The target is an HNH endonuclease from Bacillota, possibly a single domain of the full protein. The binding site is a patch of β-strands near its N-terminus, with exposed hydrophobic side chains, an aspartate and a histidine on an adjoining loop.

Target sequence: MKPHTTKRNKNFYITDGDITYLMLKNHRFAIVNTADVELIKAYTWCIEGTGYVMSRTMGNAVKLHRIIMSANKDEFVDHIDGDPLNNVRNNLRICRKQQNEFNQKIRCDNTSGYKGVSLIKKTGKYRAYINKDGKRIELGVYPNAELAAKVYNQKARELFGEYARINSIGRD

Starting 82-residue minibinder: MLDFGSGSASLRALAEQFFDWLARGADSPEEAEEVRRFYERNKDLSAEAFLEELRKFYRRSHGEFRSSLRFFIDLLEARLAR

Computed backbone of the complex, before any changes:
């Protein structure tokens, strides 16, 4: 009879095409894009008391949706359907506080699943852009989101150096 | 054999992964073996027949094990409705 000791440190993943289920304790699971598994598998994930998927593998507490979206300290990541276990990129968007003399507003990116990338619905193509010093810099239009995300990443490295928060593009 | 048709993702592959995970997480060697025997006994059924056997397994189960079976039943029902 084998002992039921399993090595602590890894989550189990169940892959179904472009969707992967990240299996958690207490019969819970998170949903992620399969392309993001390489990015996130270095961590050991659990659900914290507030319902978010969290890891302390790298010392500090980090949240799954923030890792997927490569959020900066002044950004937060919103779950569009309100379910913190649903972490597919189409359910995630970057939001920032905007403040003026009269009110404080939350502004959120048009979702494509990648930071600095928006879908042009009319053409099915993707616009890349980057914000710097309150100004939007257009980086062009591309045939798929992953290419636009790579363009964003390159520009972010140019503007913000080696510590730039860039998109993770799964299979790359 | 679980019949997955010509679709993109295989329900057989999902079931194999799920039952492997379930057995690895079992509270005892006896529970792990029960999980493995259930899968081996039923893996060649049609997807609909497998789901019915899985519902029977669920009804006699308890605790966290029961909740895990509920998850997979829901997954299969959603996939079969596609």
């Amino acid at each position: 009879m084998k002992p039921h000791t399993t090595k602590r440190n890894k989550n189990f993943y169940i892959t179904d095409g472009d969707i992967t289920y990240l299996m958690l304790k207490n019969h819970r699971f998170a949903i992620v894009n399969t392309a993001d598994v390489e990015l996130i598998k270095a961590y050991t994930w659990c659900i914290e008391g507030t319902g978010y998927v969290m890891s302390r593998t790298m010392g500090n507490a980090v949240k799954l949706h923030r890792i997927i979206m490569s959020a900066n300290k002044d950004e937060f990541v919103d779950h569009i359907d309100g379910d913190p276990l649903n972490n597919v990129r189409n359910n995630l968007r970057i939001c920032r506080k905007q403040q003026n003399e009269f009110n404080q507003k939350i502004r959120c990116d048009n979702t494509s699943g990648y930071k600095g990338v928006s879908l042009i619905k009319k053409t099915g193509k993707y616009r890349a852009y980057i914000n710097k010093d309150g100004k939007r810099i257009e980086l062009g239009v591309y045939p798929n989101a992953e290419l636009a995300a790579k363009v964003y990443n390159q520009k972010a490295r140019e503007l913000f150096g080696e510590y730039a928060r860039i998109n993770s593009i799964g299979r790359d | 054999m679980l019949d997955f048709g010509s679709g993109s993702a295989s329900l057989r592959a999902l079931a194999e992964q799920f039952f492997d995970w379930l057995a690895r997480g079992a509270d005892s060697p006896e529970e792990a073996e029960e999980v493995r025997r259930f899968y081996e006994r039923n893996k060649d059924l049609s997807a609909e027949a497998f789901l019915e056997e899985l519902r029977k397994f669920y009804r006699r189960s308890h605790g966290e094990f029961r909740s895990s079976l509920r998850f997979f039943i829901d997954l299969l029902e959603a996939r079969l409705a596609r």

The binder meets this site with helices 1 and 4. All structures and binding outcomes here are computed, not measured. Each step mutates the running best, initially the starting design.

## Step 1: Ala13 and Leu14

With Ala13 to Asn and Leu14 to Met in helix 1, the binder is predicted to bind about as well as before. Leu14 rests against target Asp16, and the longer methionine also reaches Ile14, while Asn13 only grazes Thr15. The pose shifts and binder Trp21 loses target Met23, so gains and losses may cancel. Neither mutation is kept.

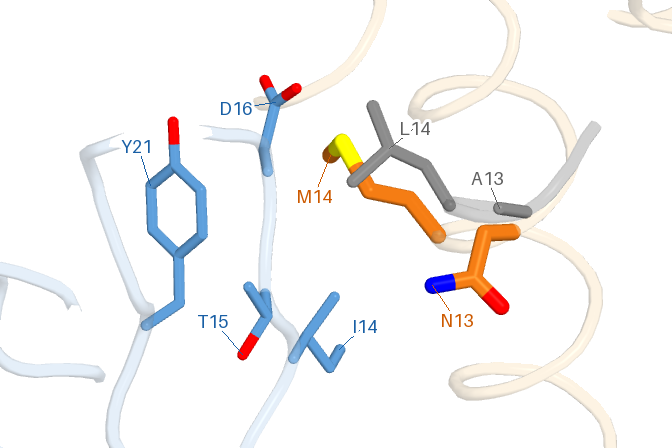
Leu14 to Met and Ala13 to Asn near target Ile14, Thr15, Asp16 and Tyr21, with old side chains gray, new ones orange and target residues blue. Throughout, dashed lines are the polar contacts of just the one model drawn; the discussion ignores those that don't recur across predictions.

## Step 2: Ala9 and Gln17

With Ala9 to Ile and Gln17 to Ile installed, the design is expected to be an inferior binder. Originally, Ala9 touches target Asp16, and Gln17 lies against Ile14 while hydrogen bonding to the Thr15 backbone. Isoleucine's side chain cannot make that bond, a possible cause, though the variant cannot be placed reliably. Both are dropped.

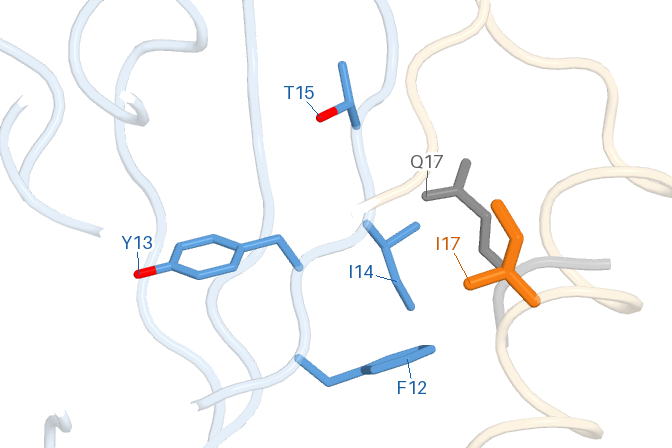
Gln17 to Ile beside target Phe12, Tyr13, Ile14 and Thr15.

## Step 3: Phe71

The Phe71 to Tyr variant is predicted to bind less tightly than the running best. Phe71, in helix 4, sits against target Met23 and Phe29. An added hydroxyl may lack a partner among these nonpolar groups, but the variant's binding geometry is uncertain. Phenylalanine stays.

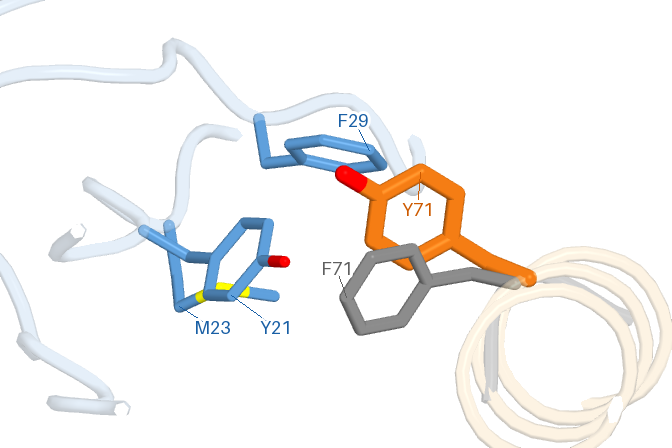
Phe71 to Tyr, laid onto the earlier pose, with target Tyr21, Met23 and Phe29.

## Step 4: Ser67 and Phe71

The computed effect of Ser67 to Gly with Phe71 to Trp is roughly neutral. Glycine removes a side chain that touches target His27 and tends to loosen helices, while tryptophan offers Met23 and Phe29 a larger ring. These effects might offset each other, but no dependable pose emerges. The pair is not adopted.

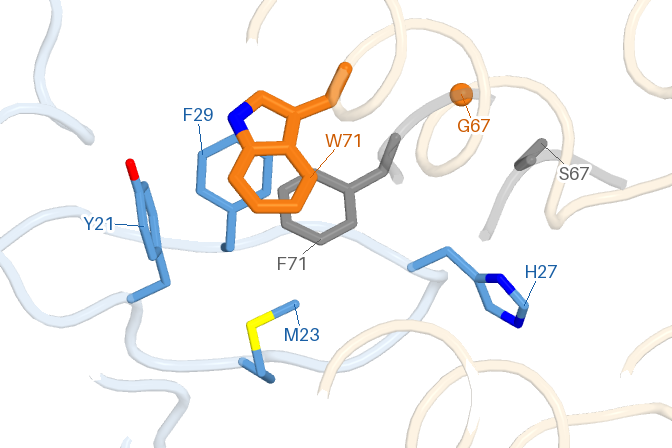
Phe71 to Trp and Ser67 to Gly near target Tyr21, Met23, His27 and Phe29.

## Step 5: Arg79

With Arg79 to Lys in helix 4, modelled binding is about the same. The pose moves, yet lysine forms a salt bridge with target Asp16 just as arginine does, suggesting that either positive side chain serves. The running best is unchanged.

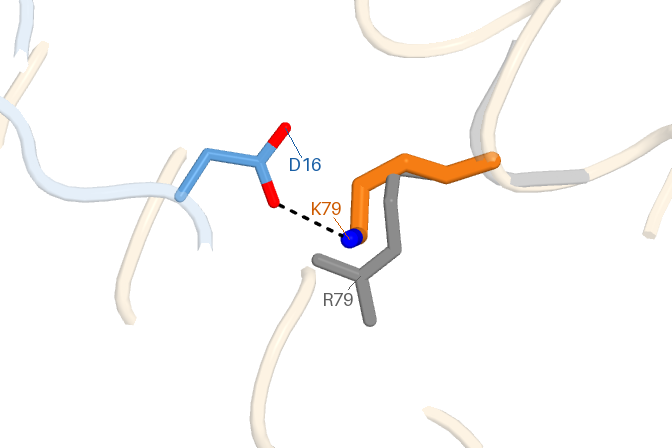
Arg79 to Lys beside target Asp16, with the old binder laid onto the new pose.

## Step 6: Phe18 and Ala26

Phe18 to Asp together with Ala26 to Ser gives a binder predicted to be inferior. Phe18 covers target Ile14, whereas Ala26, in a loop, has no lasting target contact. Putting a charge against a hydrophobic residue is the likelier problem, although the mutations are not separated and the new pose is unresolved. Both are discarded.

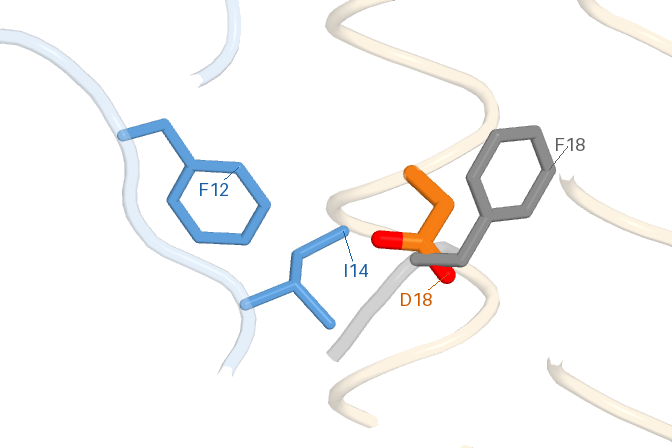
Phe18 to Asp near target Phe12 and Ile14.

## Step 7: Ala23 and Leu75

The variant with Ala23 to Lys and Leu75 to Ala is expected to bind less tightly than the running best. Ala23, in helix 1, makes no consistent target contact, but Leu75, in helix 4, leans on target Tyr21. Alanine may be too small to cover that ring, though there is no trustworthy pose to confirm it. Neither is retained.

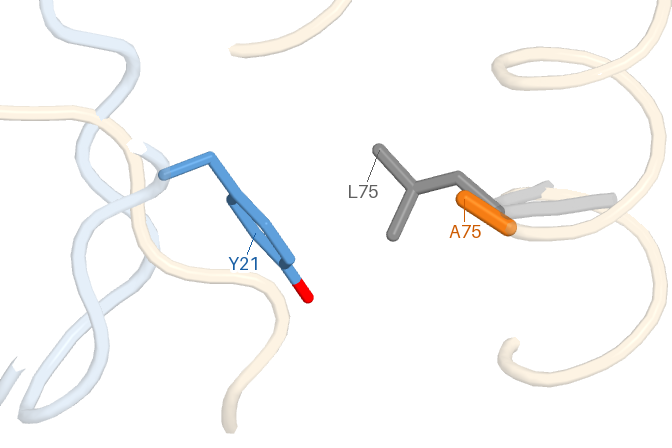
Leu75 to Ala, laid onto the earlier pose, beside target Tyr21.

## Step 8: Pro29 and Leu75

Judged against the running best, Pro29 to Lys with Leu75 to Ile is about neutral for predicted binding. Binder position 29, in helix 2, stays clear of the target. Isoleucine keeps leucine's contact with target Tyr21, as might be expected of a similar hydrophobic group. The starting design remains the running best.

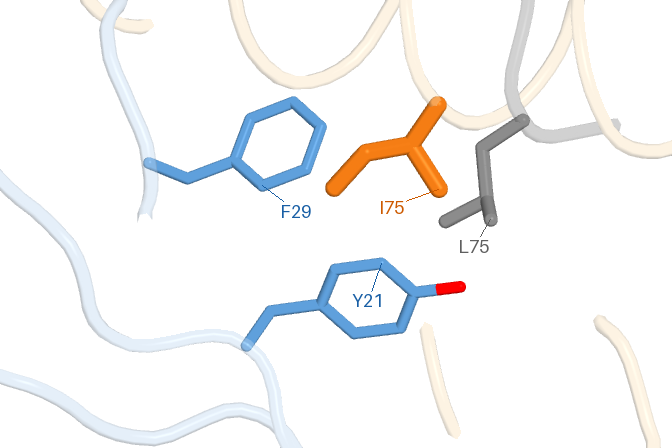
Leu75 to Ile near target Tyr21 and Phe29.

## Step 9: Leu14, Pro29 and Glu64

With Leu14 to Arg, Pro29 to Tyr and Glu64 to Tyr in place, the binder is predicted to bind worse. Arginine puts a charge where leucine meets target Asp16, and Tyr64 replaces a helix 4 residue that touches His27 and hydrogen bonds to it through the backbone. The variant has no reliable placement and the cause cannot be assigned. All are dropped.

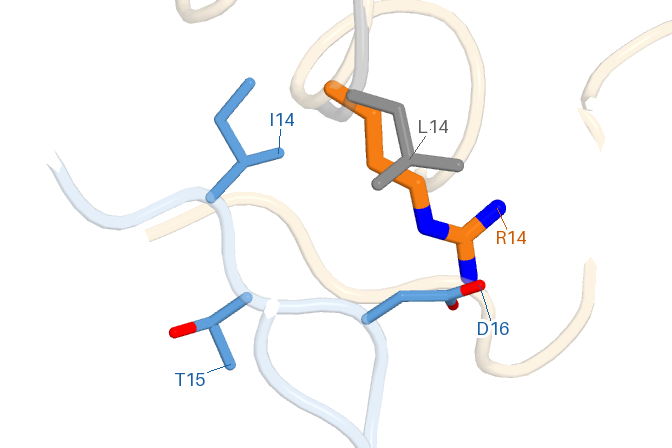
Leu14 to Arg, laid onto the earlier pose, with target Ile14, Thr15 and Asp16.

## Step 10: Ser68, Phe71 and Arg79

With Ser68 to Tyr, Phe71 to Trp and Arg79 to Lys installed, the design is predicted to be a far superior binder, and it becomes the running best.

The pose shifts. Trp71 keeps phenylalanine's contacts with target Met23 and Phe29, extends to Phe12, Ile14 and His27, and hydrogen bonds to the Arg28 backbone. Its indole supplies both a broad nonpolar face and an NH donor. Tyr68 trades serine's hydrogen bond to His27 for contact with Arg8 and Met23. Lys79 holds the Asp16 salt bridge and adds a hydrogen bond to Tyr21, while helix 1 gains contacts with Arg8 and Phe12. Since Trp71 and Lys79 each appear in earlier neutral variants, the gain may depend on Tyr68 or on the combination.

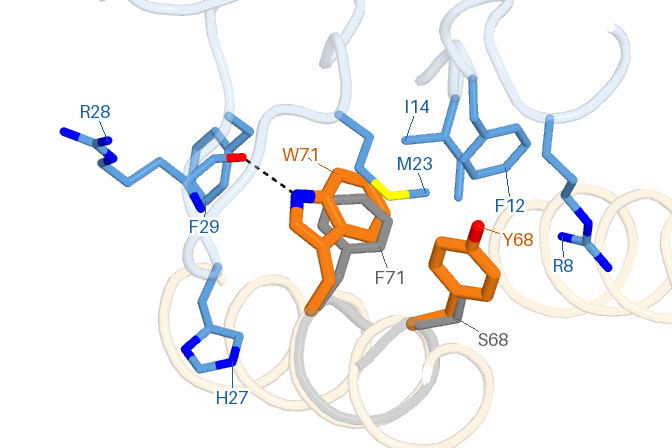
Phe71 to Trp and Ser68 to Tyr with target Arg8, Phe12, Ile14, Met23, His27, Arg28 and Phe29, the old binder laid onto the new pose.

## Step 11: Ala26 and Trp71

The variant with Ala26 to Asp and Trp71 to Asn is modelled to bind less tightly than the running best. Position 26 merely brushes the target, at Arg8 before and Thr6 after. In a shifted pose, Asn71 touches Met23 and hydrogen bonds to the Leu24 backbone but gives up tryptophan's other contacts. Binder Trp21 and Tyr68 also lose Met23. Lost hydrophobic cover probably explains the decline, and both mutations are rejected.

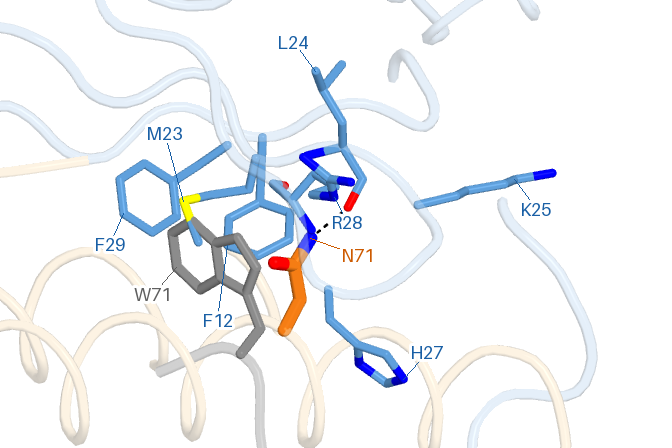
Trp71 to Asn among target Phe12, Met23, Leu24, Lys25, His27, Arg28 and Phe29.

## Step 12: Leu75

The predicted effect of Leu75 to Val is an improvement, and it is carried forward. Valine keeps target Tyr21 and Phe29 but no longer reaches Ile14, while binder Trp71 now meets Tyr21. The shorter side chain may let the tryptophan settle in while still offering more nonpolar surface than alanine.

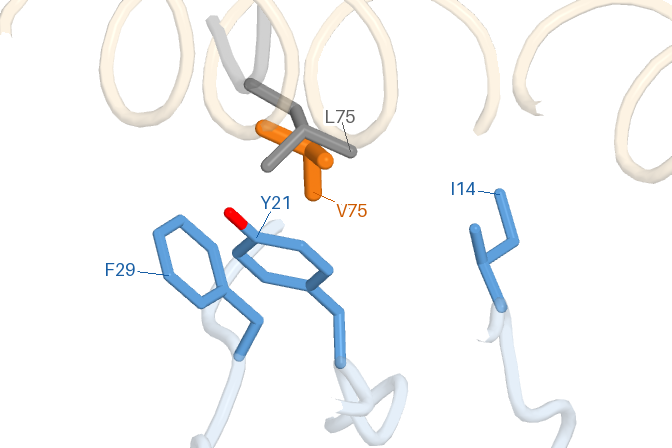
Leu75 to Val near target Ile14, Tyr21 and Phe29.

## Step 13: Leu14

With Leu14 to Lys, the binder is expected to bind far worse. Leucine here touches target Ile14 as well as Asp16. Although lysine could in principle pair with the aspartate, the variant finds no convincing pose. As the arginine variant also suggests, this spot may need nonpolar cover more than a countercharge. Leucine stays.

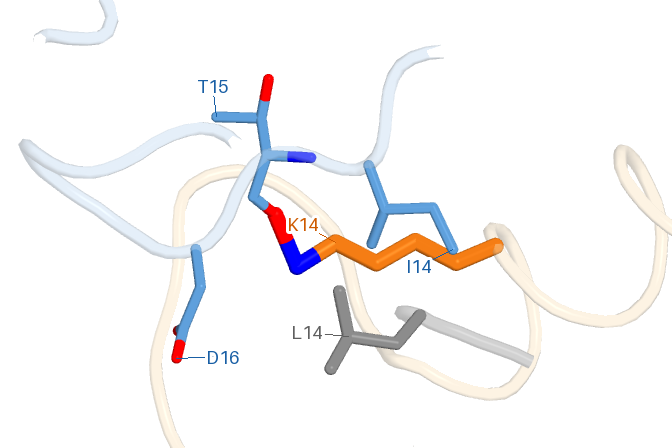
Leu14 to Lys beside target Ile14, Thr15 and Asp16.

## Step 14: Leu14 and Arg70

With Leu14 to Met and Arg70 to Lys installed, the design is computed to be a superior binder, and both are kept. Flexible, uncharged methionine retains target Ile14 and Asp16 and reaches Tyr21, which Trp71 stops touching. Lys70, in helix 4, lies against His27 as arginine does. Methionine's reach may help, but it is never tested alone, and its pairing in step 1 is neutral.

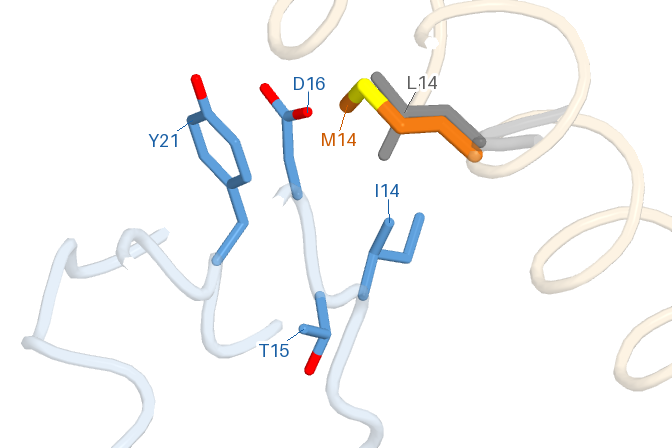
Leu14 to Met with target Ile14, Thr15, Asp16 and Tyr21.

## Step 15: Gly25 and Asp74

The variant with Gly25 to Glu and Asp74 to Asn is predicted to bind more tightly than the running best, and replaces it. Asp74, in helix 4, only skims target His27 and Phe29, whereas asparagine's amide can act as a donor and hydrogen bonds to the His27 backbone. Trp71 regains Tyr21. Glu25, in helix 1, lacks glycine's backbone bond to target Arg8, and binder Trp21, Leu22 and Tyr68 lose Arg8 too. The new bond may outweigh these losses, though neither mutation is isolated.

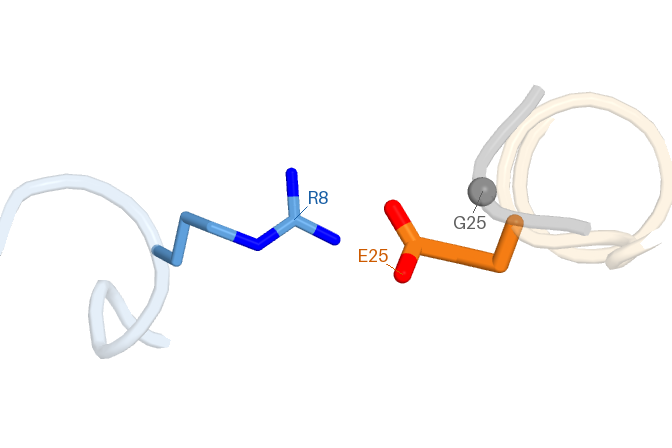
Gly25 to Glu near target Arg8.

## What the target wants

The best design overall comes from step 15, with a confidently modelled interface and far better predicted binding than the start. It carries Met14, Glu25, Tyr68, Lys70, Trp71, Asn74, Val75 and Lys79.

Final sequence: MLDFGSGSASLRAMAEQFFDWLAREADSPEEAEEVRRFYERNKDLSAEAFLEELRKFYRRSHGEFRSYLKWFINVLEAKLAR

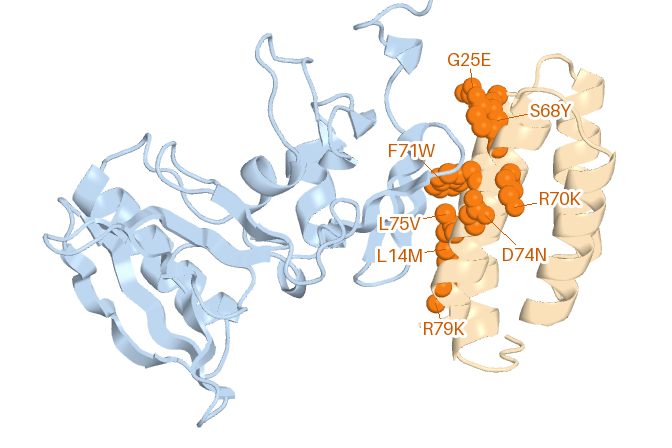
The final complex, with the target pale blue, the binder pale orange and side chains that differ from the start as orange spheres.

The predictions favor broad hydrophobic cover of target Phe12, Ile14, Tyr21, Met23 and Phe29. On the binder, that means tryptophan at 71 alongside tyrosine at 68, aromatics at 18 and 21, a nonpolar side chain such as methionine at 14, and compact valine at 75.

Around this patch, they favor hydrogen bonds to the target backbone, from Gln17 to Thr15, Trp71 to Arg28 and Asn74 to His27. Target Asp16 is met by salt bridges from Lys79 and Arg82 and a hydrogen bond from Ser10. Contact with target Arg8 appears dispensable.

The predictions argue against lysine at binder position 14 and tyrosine at 71. On the weaker evidence of combined mutations, they also disfavor Arg14, Ile17, Asp18, Asn71 and Ala75.